Researcher: The target is the dirigent protein from Chenggangzhangella methanolivorans.

Target sequence: MMGAVVNVDGSLDRGTAGASSFLIGGITGNYEIGFDRDVSHCYYSVSISNGPGYFAFTQERFGNPNAVFVGTHRMSGTSTVATNVKFRLIVFCPAS

Starting minibinder: DSLKSTAKQIVSMVESNGGKHVITLYFEMEVDGKTVAVTLNVKNLKELRKALKKVLKKYGKKLSKAMRSFFELMLKAAEEAEQ

Computed backbone of the complex, before any changes:
């Protein structure tokens, strides 16, 4: 099991060995979280804990099988916007 | 609009996944003055549609107008994509 806590600016607050994180190209709410193995077939779980109106999703990172993409957003009136926010990621890779 | 566009993007992401991985959608929202966290774990459009219906059934009228609209737009997009 692997994991990371990622700061608003994309820096790694803490994580399992080999974890890294950053804002993809400095783009708001677009994070890459890397690990020391292929995680493209693993399960991901993300949470924020910042208050109502936030949402996030995970997917595999195109072009980097060792990484997870996390998109973070908030509600803004009758729309949504990408937003930088601290989040937590857990990655679980089944044995087979 | 940005809600509709985002809803379609999420649905497209789940559709292109094709059942390969569990996609996690996390929402932190206000329900009756309380913060509620909802996590949807879905592999495909059928699971997404079912999960969205459950959220709307459980919380529907208690959600903010914008959040309810967002879930409804995702459900509509998921139903259209399954056609």
């Amino acid at each position: 099991m692997m994991g990371a806590v990622v700061n608003v600016d994309g820096s790694l607050d803490r994580g399992t060995a080999g974890a890294s994180s950053f804002l993809i190209g400095g783009i708001t709410g677009n994070y890459e979280i890397g690990f020391d193995r292929d995680v493209s077939h693993c399960y991901y779980s993300v949470s924020i804990s910042n208050g109502p109106g936030y949402f996030a999703f995970t997917q595999e990172r195109f072009g980097n099988p060792n990484a997870v993409f996390v998109g973070t957003h908030r509600m803004s009136g009758t729309s949504t916007v990408a937003t930088n926010v601290k989040f937590r990621l857990i990655v679980f890779c089944p044995a087979s | 609009d940005s809600l509709k566009s985002t809803a379609k993007q999420i649905v497209s992401m789940v559709e292109s996944n094709g059942g390969k991985h569990v996609i996690t959608l996390y929402f932190e929202m206000e329900v009756d003055g309380k913060t509620v966290a909802v996590t949807l774990n879905v592999k495909n459009l059928k699971e997404l549609r079912k999960a969205l219906k459950k959220v709307l059934k459980k919380y529907g009228k208690k959600l903010s107008k914008a959040m309810r609209s967002f879930f409804e737009l995702m459900l509509k997009a998921a139903e259209e994509a399954e056609q």

Modeller: All structures and binding effects here are computed predictions, not experimental measurements.

Researcher: Does Y26W leave the binder's affinity intact?

Modeller: No, predicted affinity drops. Tyr26, on the binder's first strand, lies against target Val46, Ser47 and Ile48 and pairs its backbone with Ala56. The tryptophan design cannot be placed reliably on the target, so a poor fit for the larger ring is only a guess.

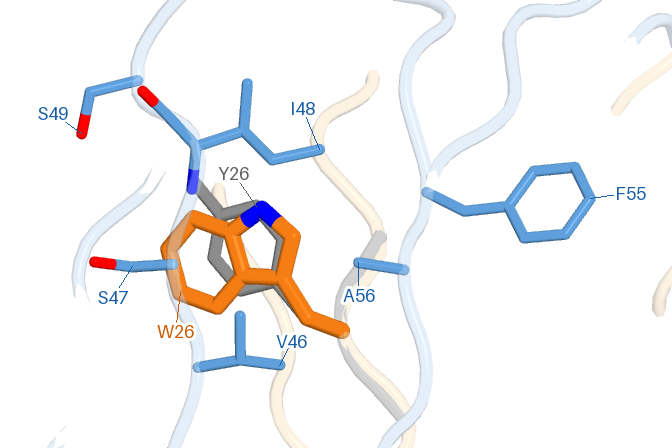
Y26W near target Val46, Ser47 and Ile48, with the old side chain gray, the new one orange and target residues blue. Here and below, any dashes link polar atoms that lie close in one sampled model; some don't hold up in repeat predictions, and the text doesn't count them.

Researcher: Would Q9R strengthen how the binder grips the target?

Modeller: Yes, it greatly strengthens predicted binding, and this design becomes the current lead. In the binder's first helix, Gln9 has no stable target partner, whereas arginine just reaches target His73. Binder Asp1 gains a backbone hydrogen bond with target Thr80, which binder Phe70 stops touching. These small shifts hardly explain so large a gain.

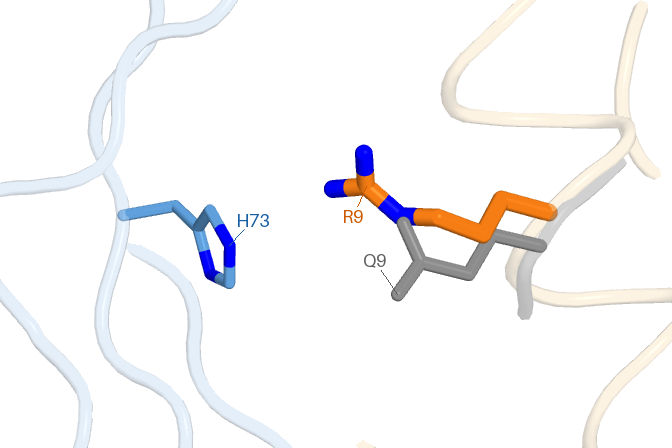
Q9R beside target His73.

Researcher: Quick sanity check on F70Y: gain, loss, or wash?

Modeller: A large predicted loss. Phe70, in the binder's third helix, rests against target Phe55 and Met75, while tyrosine keeps only Phe55. Binder His21 also loses its hydrogen bond to target Ser40. The added hydroxyl is probably costly to bury in this oily patch.

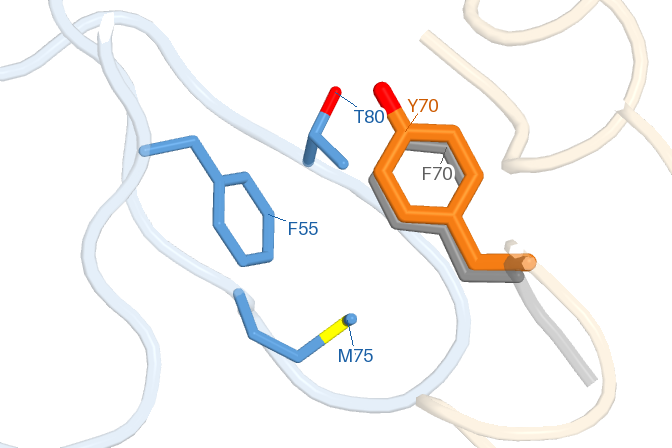
F70Y with target Phe55, Met75 and Thr80.

Researcher: What is the net effect on binding when the current lead takes E28G?

Modeller: A net loss in modelled binding. From the binder's first strand, Glu28 hydrogen-bonds to the backbone of the target's Ser49, Asn50 and Gly51 loop. Glycine preserves the strand pairing with target Gly53 and Tyr54 but has no side chain to hold that loop.

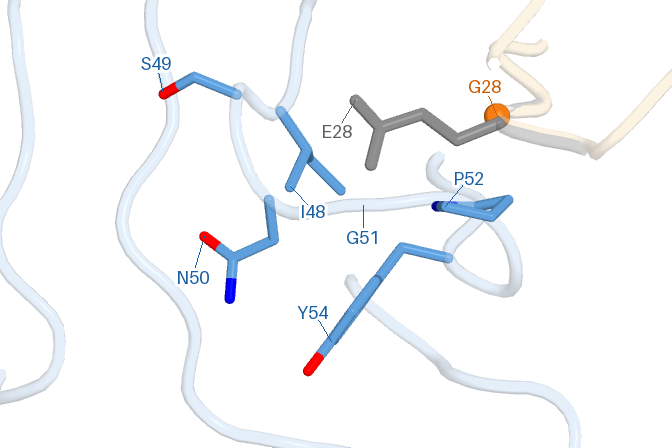
E28G beside target Ser49, Asn50 and Gly51.

Researcher: Does affinity survive Y26S?

Modeller: No, it is predicted to fall steeply. Serine still meets target Val46 and pairs with Ala56, but no longer covers Ser47 or Ile48. Binder Glu28 also loses its hydrogen bond to target Ser49. The ring's reach across this surface seems to matter.

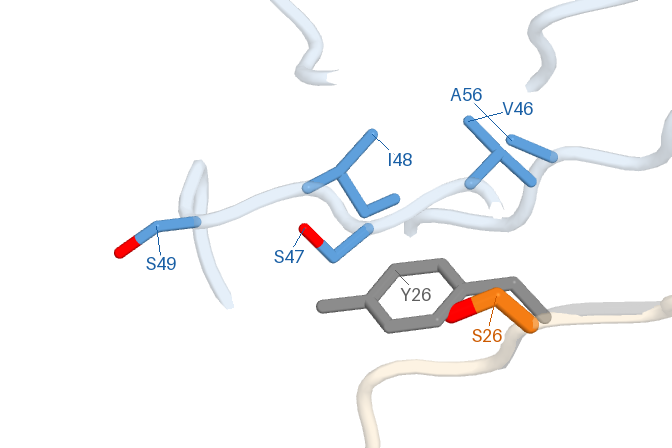
Y26S with target Val46, Ser47, Ile48 and Ala56.

Researcher: Would F27M tighten the grip?

Modeller: No, the modelled grip is much weaker. Both side chains contact target Phe55 from the binder's first strand, though binder Glu28 loses its bond to target Ser49. The contacts leave the size of the drop unexplained; perhaps a rigid ring supports this junction better than flexible methionine.

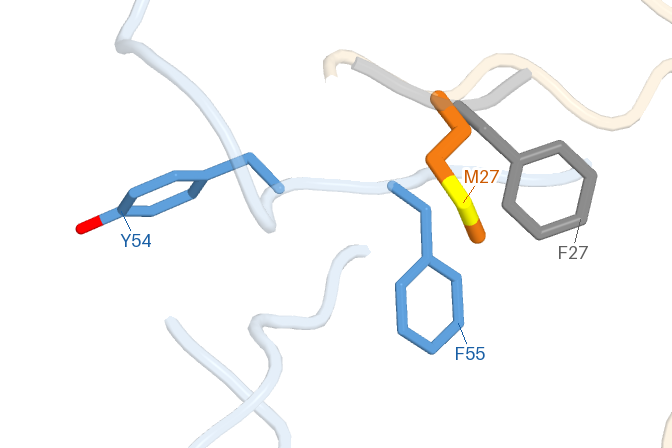
F27M next to target Tyr54 and Phe55.

Researcher: Is E28A a gain, a loss, or a wash?

Modeller: A predicted loss. Like glycine, alanine keeps the pairing with target Gly53 and Tyr54 and releases the Ser49 to Gly51 loop. Since alanine is less flexible than glycine, the shared problem is more likely the missing glutamate side chain than a floppy strand.

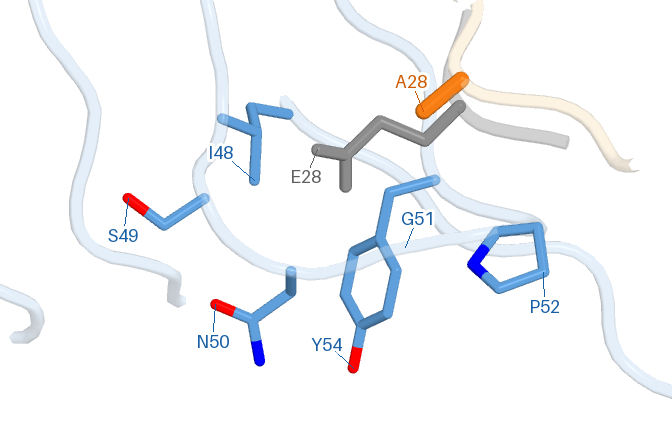
E28A with target Ser49, Asn50, Gly51 and Tyr54.

Researcher: What is the net effect of Y26L/M67S?

Modeller: A large net loss in computed binding. Binder Leu26 retains tyrosine's target partners, but Ser67, in the third helix, only grazes the target Met75 that methionine sat against. Hydrogen bonds to target Ser40 and Ser49 disappear, despite new contacts with Gln59 and Asn50. Lost hydrophobic cover may contribute, though neither replacement is isolated.

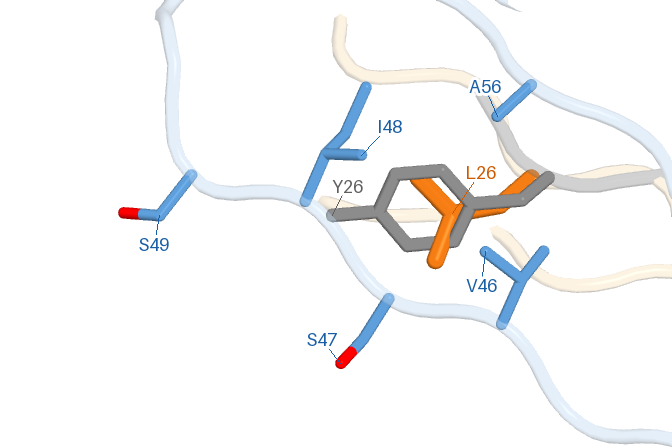
Y26L beside target Val46, Ser47 and Ile48.

Researcher: Does T6M leave affinity where it is?

Modeller: No, predicted affinity actually increases, so T6M joins Q9R in the current lead. Thr6, in the binder's first helix, touches target Phe55 and Thr80 and hydrogen-bonds to the latter. Methionine gives up that bond, keeps both neighbours and extends to target His73, while binder Phe70 regains target Thr80. Filling this space with a longer nonpolar chain apparently outweighs the bond.

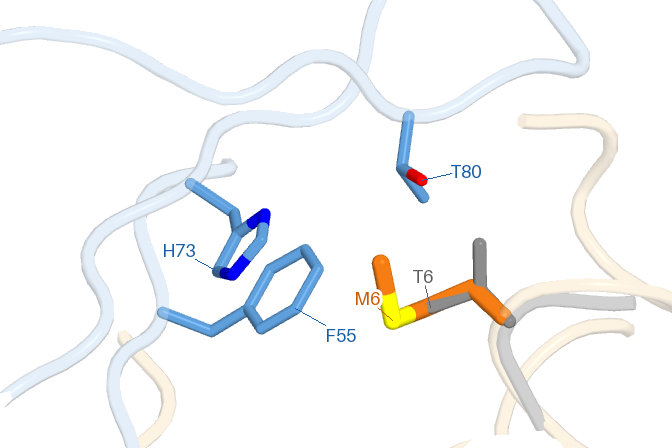
T6M among target Phe55, His73 and Thr80.

Researcher: Would Y26K/F70Y strengthen the binder's hold?

Modeller: No, the hold is expected to be far weaker. Binder Tyr26 covers target Val46 to Ile48, and binder Phe70 meets target Phe55, Met75 and Thr80. With both replaced, no dependable bound arrangement emerges, so the new contacts are unknown. F70Y already hurts alone, which leaves lysine's share unclear.

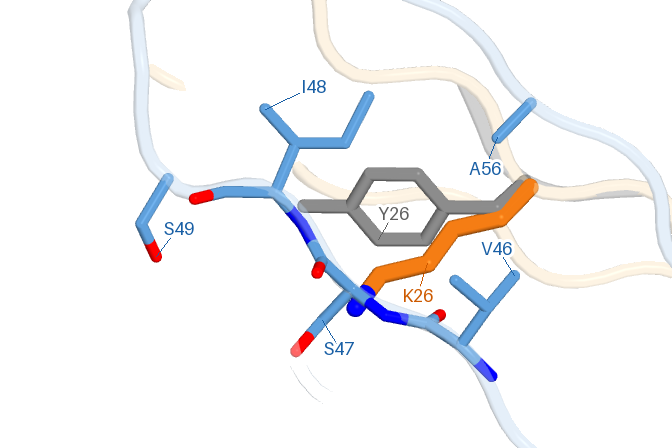
Y26K laid onto the earlier design's pose, near target Val46, Ser47 and Ile48.

Researcher: Quick check on H21Y/Y26N: gain, loss, or wash?

Modeller: A heavy predicted loss. In a binder loop, Tyr21 keeps histidine's contacts with target His41 and Glu60, but touches Ser40 without hydrogen-bonding to it. Binder Asn26 keeps target Val46 and a bond to the Ile48 backbone, yet gives up the packing along Ser47 and Ile48. That resembles Y26S, although either replacement could contribute.

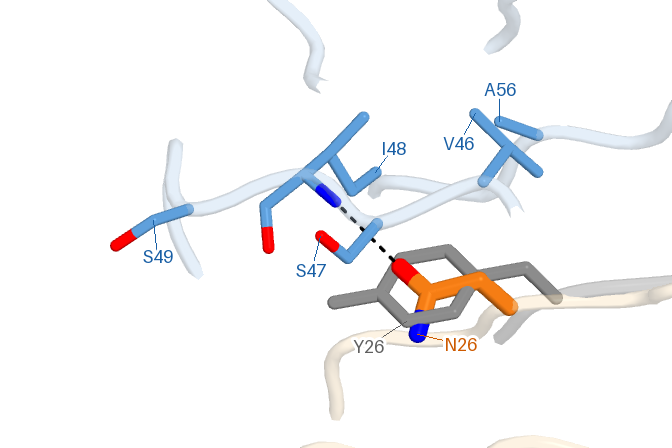
Y26N with target Val46, Ser47 and Ile48.

Researcher: What does M13I/E28N do to binding on balance?

Modeller: It gives a predicted net loss. In the binder's first helix, Ile13 meets target Phe57 and Gln59 just as methionine does. Binder Asn28 hydrogen-bonds to the backbone of target Ile48 and Asn50, abandoning Ser49 and Gly51. The contacts change more at position 28, but this pair alone cannot assign the cost.

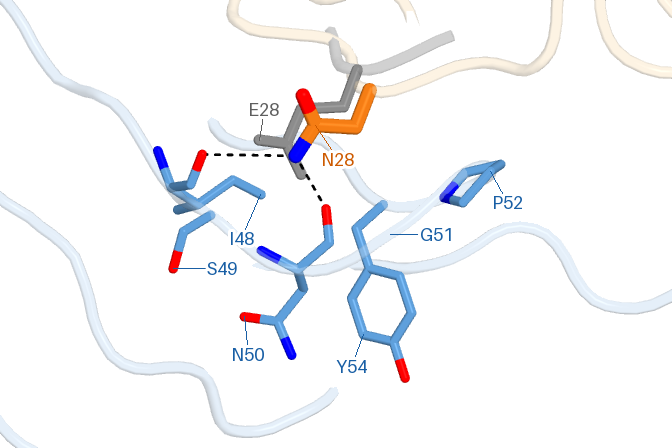
E28N beside target Ile48, Ser49, Asn50 and Gly51.

Researcher: Does I23L leave affinity intact?

Modeller: Yes, modelled affinity is about the same, and the current lead keeps Ile23. This residue on the binder's first strand only skims target Thr58, and leucine skims Thr58 and Gln59. Similar side chains with so little target contact plausibly make little difference.

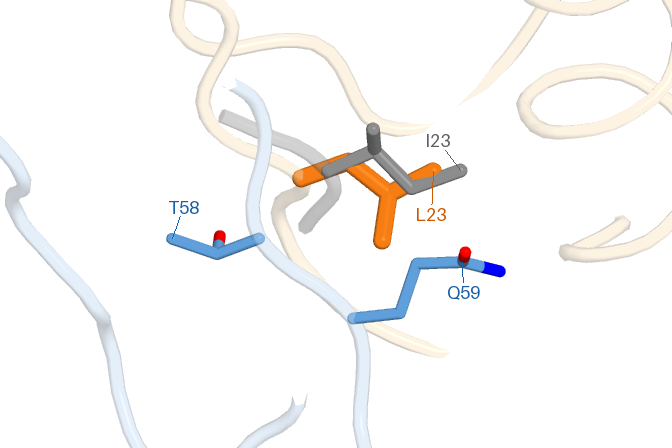
I23L near target Thr58 and Gln59.

Researcher: Would E28N alone improve the grip?

Modeller: No, it weakens the predicted grip even without M13I. Asparagine again bonds to target Ile48 and Asn50 while losing Ser49 and Gly51. Glutamate's longer reach and its carboxylate, a good acceptor for backbone NH groups, probably suit this loop better. Binder His21 also loses its bond to target Glu60, but that happens with I23L at no evident cost.

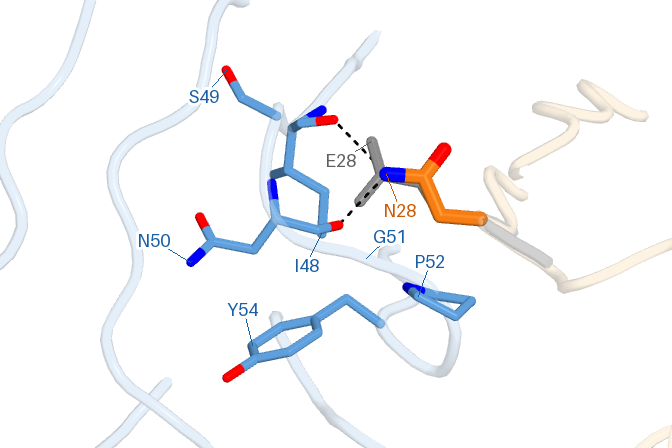
E28N with the target loop from Ile48 to Pro52.

Researcher: And F70Q: gain, loss, or wash?

Modeller: A large computed loss. Glutamine loses target Phe55 and only brushes Met75 and Thr80, all of which phenylalanine sits against. Hydrogen bonds to target Glu60 and Ser49 vanish elsewhere. Together with F70Y, this suggests that the patch prefers a wholly nonpolar side chain.

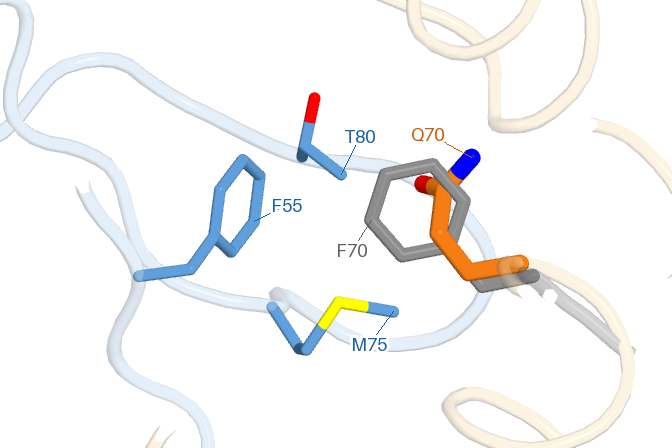
F70Q with target Phe55, Met75 and Thr80.

Researcher: What is the net effect of adding A66F to the current lead?

Modeller: A net loss in predicted binding. Ala66, in the binder's third helix, lightly touches target Met75 and Gly77. Phenylalanine presses against both, plus Thr78 and Ser79, but binder Leu3 loses target Met75, Thr78 and Ser79. The ring seems to displace a residue that already serves that surface.

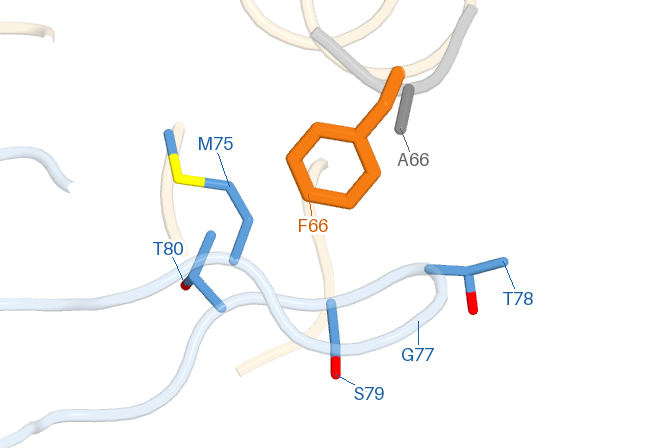
A66F beside target Met75, Gly77, Thr78 and Ser79.

Researcher: Is affinity preserved with E28W?

Modeller: No, predicted affinity drops sharply. Tryptophan lies against target Ile48, Asn50 and Gly51, and the strand pairing persists, but glutamate's hydrogen bonds to the loop are gone. Bulk appears to be no substitute for them.

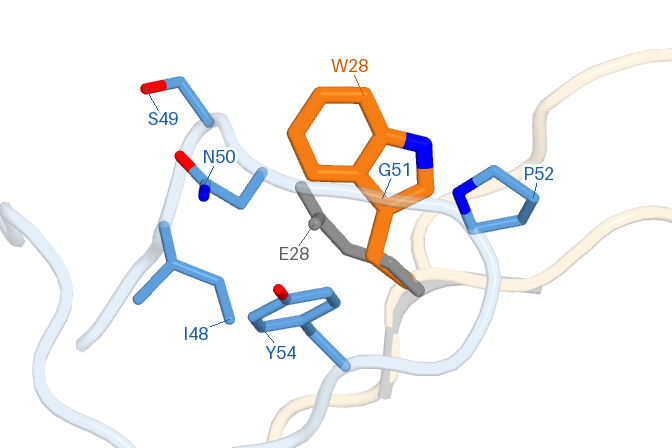
E28W with target Ile48, Asn50 and Gly51.

Researcher: Would S2Y/E28K strengthen binding?

Modeller: No, modelled binding is far weaker. Near the binder's N-terminus, Tyr2 settles against target Ser79, where serine only skirts Thr78 to Thr80, and binder Asp1 loses its bond to target Thr80. Binder Lys28 bonds to the backbone of target Ile48 and Ser49, dropping the bonds to Asn50 and Gly51. Swapping an acceptor for a positive donor may suit the loop poorly, but the two effects cannot be separated.

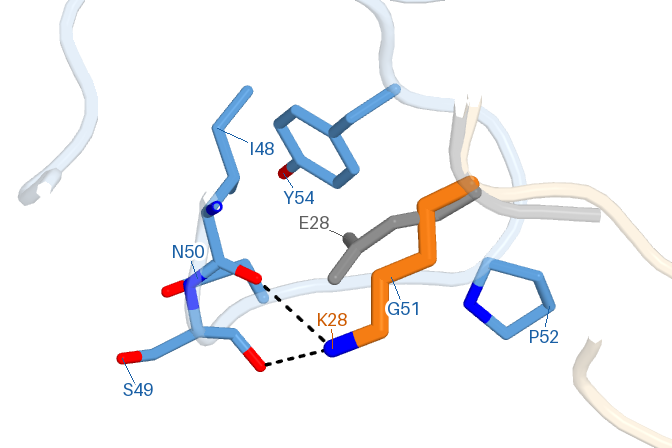
E28K beside target Ile48, Ser49, Asn50 and Gly51.

Researcher: Quick sanity check on T24S/T39A: gain, loss, or wash?

Modeller: A predicted gain, and both enter the current lead. On the binder's first strand, Thr24 hydrogen-bonds to the backbone of target Tyr44. Serine bonds to target Val46 instead, nestles against Ser45 and Thr58, and adds to its bonding with Thr58. Binder Val22 now pairs its backbone with target Tyr44, though hydrogen bonds to target Glu60 and Ser49 are lost. Position 39, on the binder's second strand, has no lasting target contact before or after. The smaller serine may let the strands sit closer, but neither replacement can be credited alone.

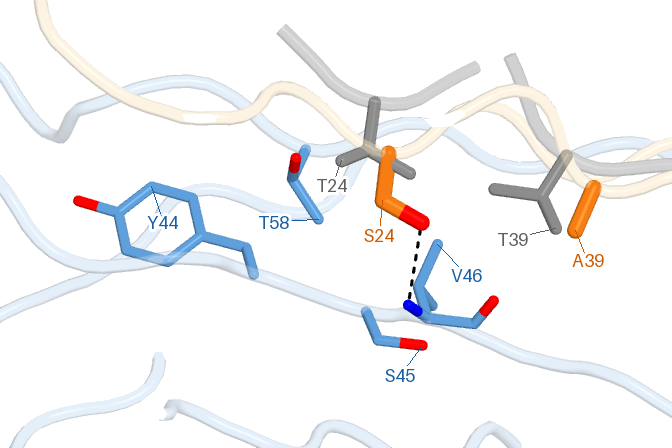
T24S/T39A with target Tyr44, Ser45, Val46 and Thr58.

Researcher: Which design is best overall?

Modeller: The one carrying T6M/Q9R/T24S/T39A. It is predicted to bind far better than the starting design, and its interface is modelled with confidence.

Final sequence: DSLKSMAKRIVSMVESNGGKHVISLYFEMEVDGKTVAVALNVKNLKELRKALKKVLKKYGKKLSKAMRSFFELMLKAAEEAEQ

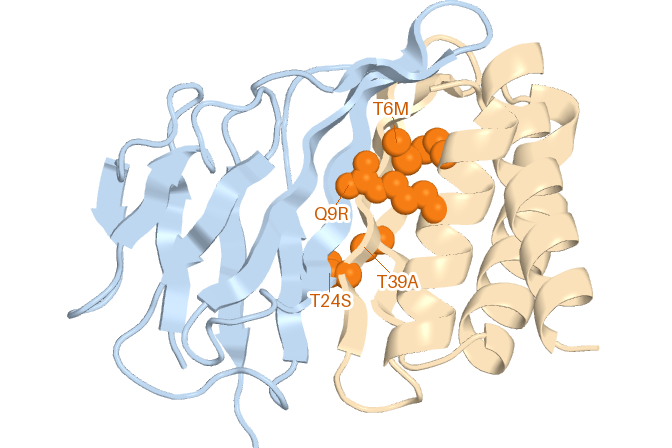
The whole final complex, with the target pale blue, the binder pale orange and the side chains that differ from the start as orange spheres.

Researcher: What does this target want from a binder?

Modeller: The predictions favor a binder strand whose backbone, at positions 24, 26 and 28, pairs with the target stretch from Gly53 to Thr58. That strand does best with Tyr26 covering target Val46 to Ile48, Phe27 against target Phe55, and Glu28 hydrogen-bonding to the target loop around Asn50 and Gly51. A small serine at binder position 24 is favored in combination with Ala39.

From the helices, they favor nonpolar side chains, namely binder Leu3, Met6, Met67 and Phe70, over the target patch around Phe55, Met75 and Thr80. Binder Arg9 helps too, for unclear reasons.

They argue against shrinking or enlarging binder Tyr26, trading Phe27 for a flexible chain, removing the Glu28 carboxylate, adding polarity at position 70, or placing bulk at position 66, where it appears to compete with Leu3.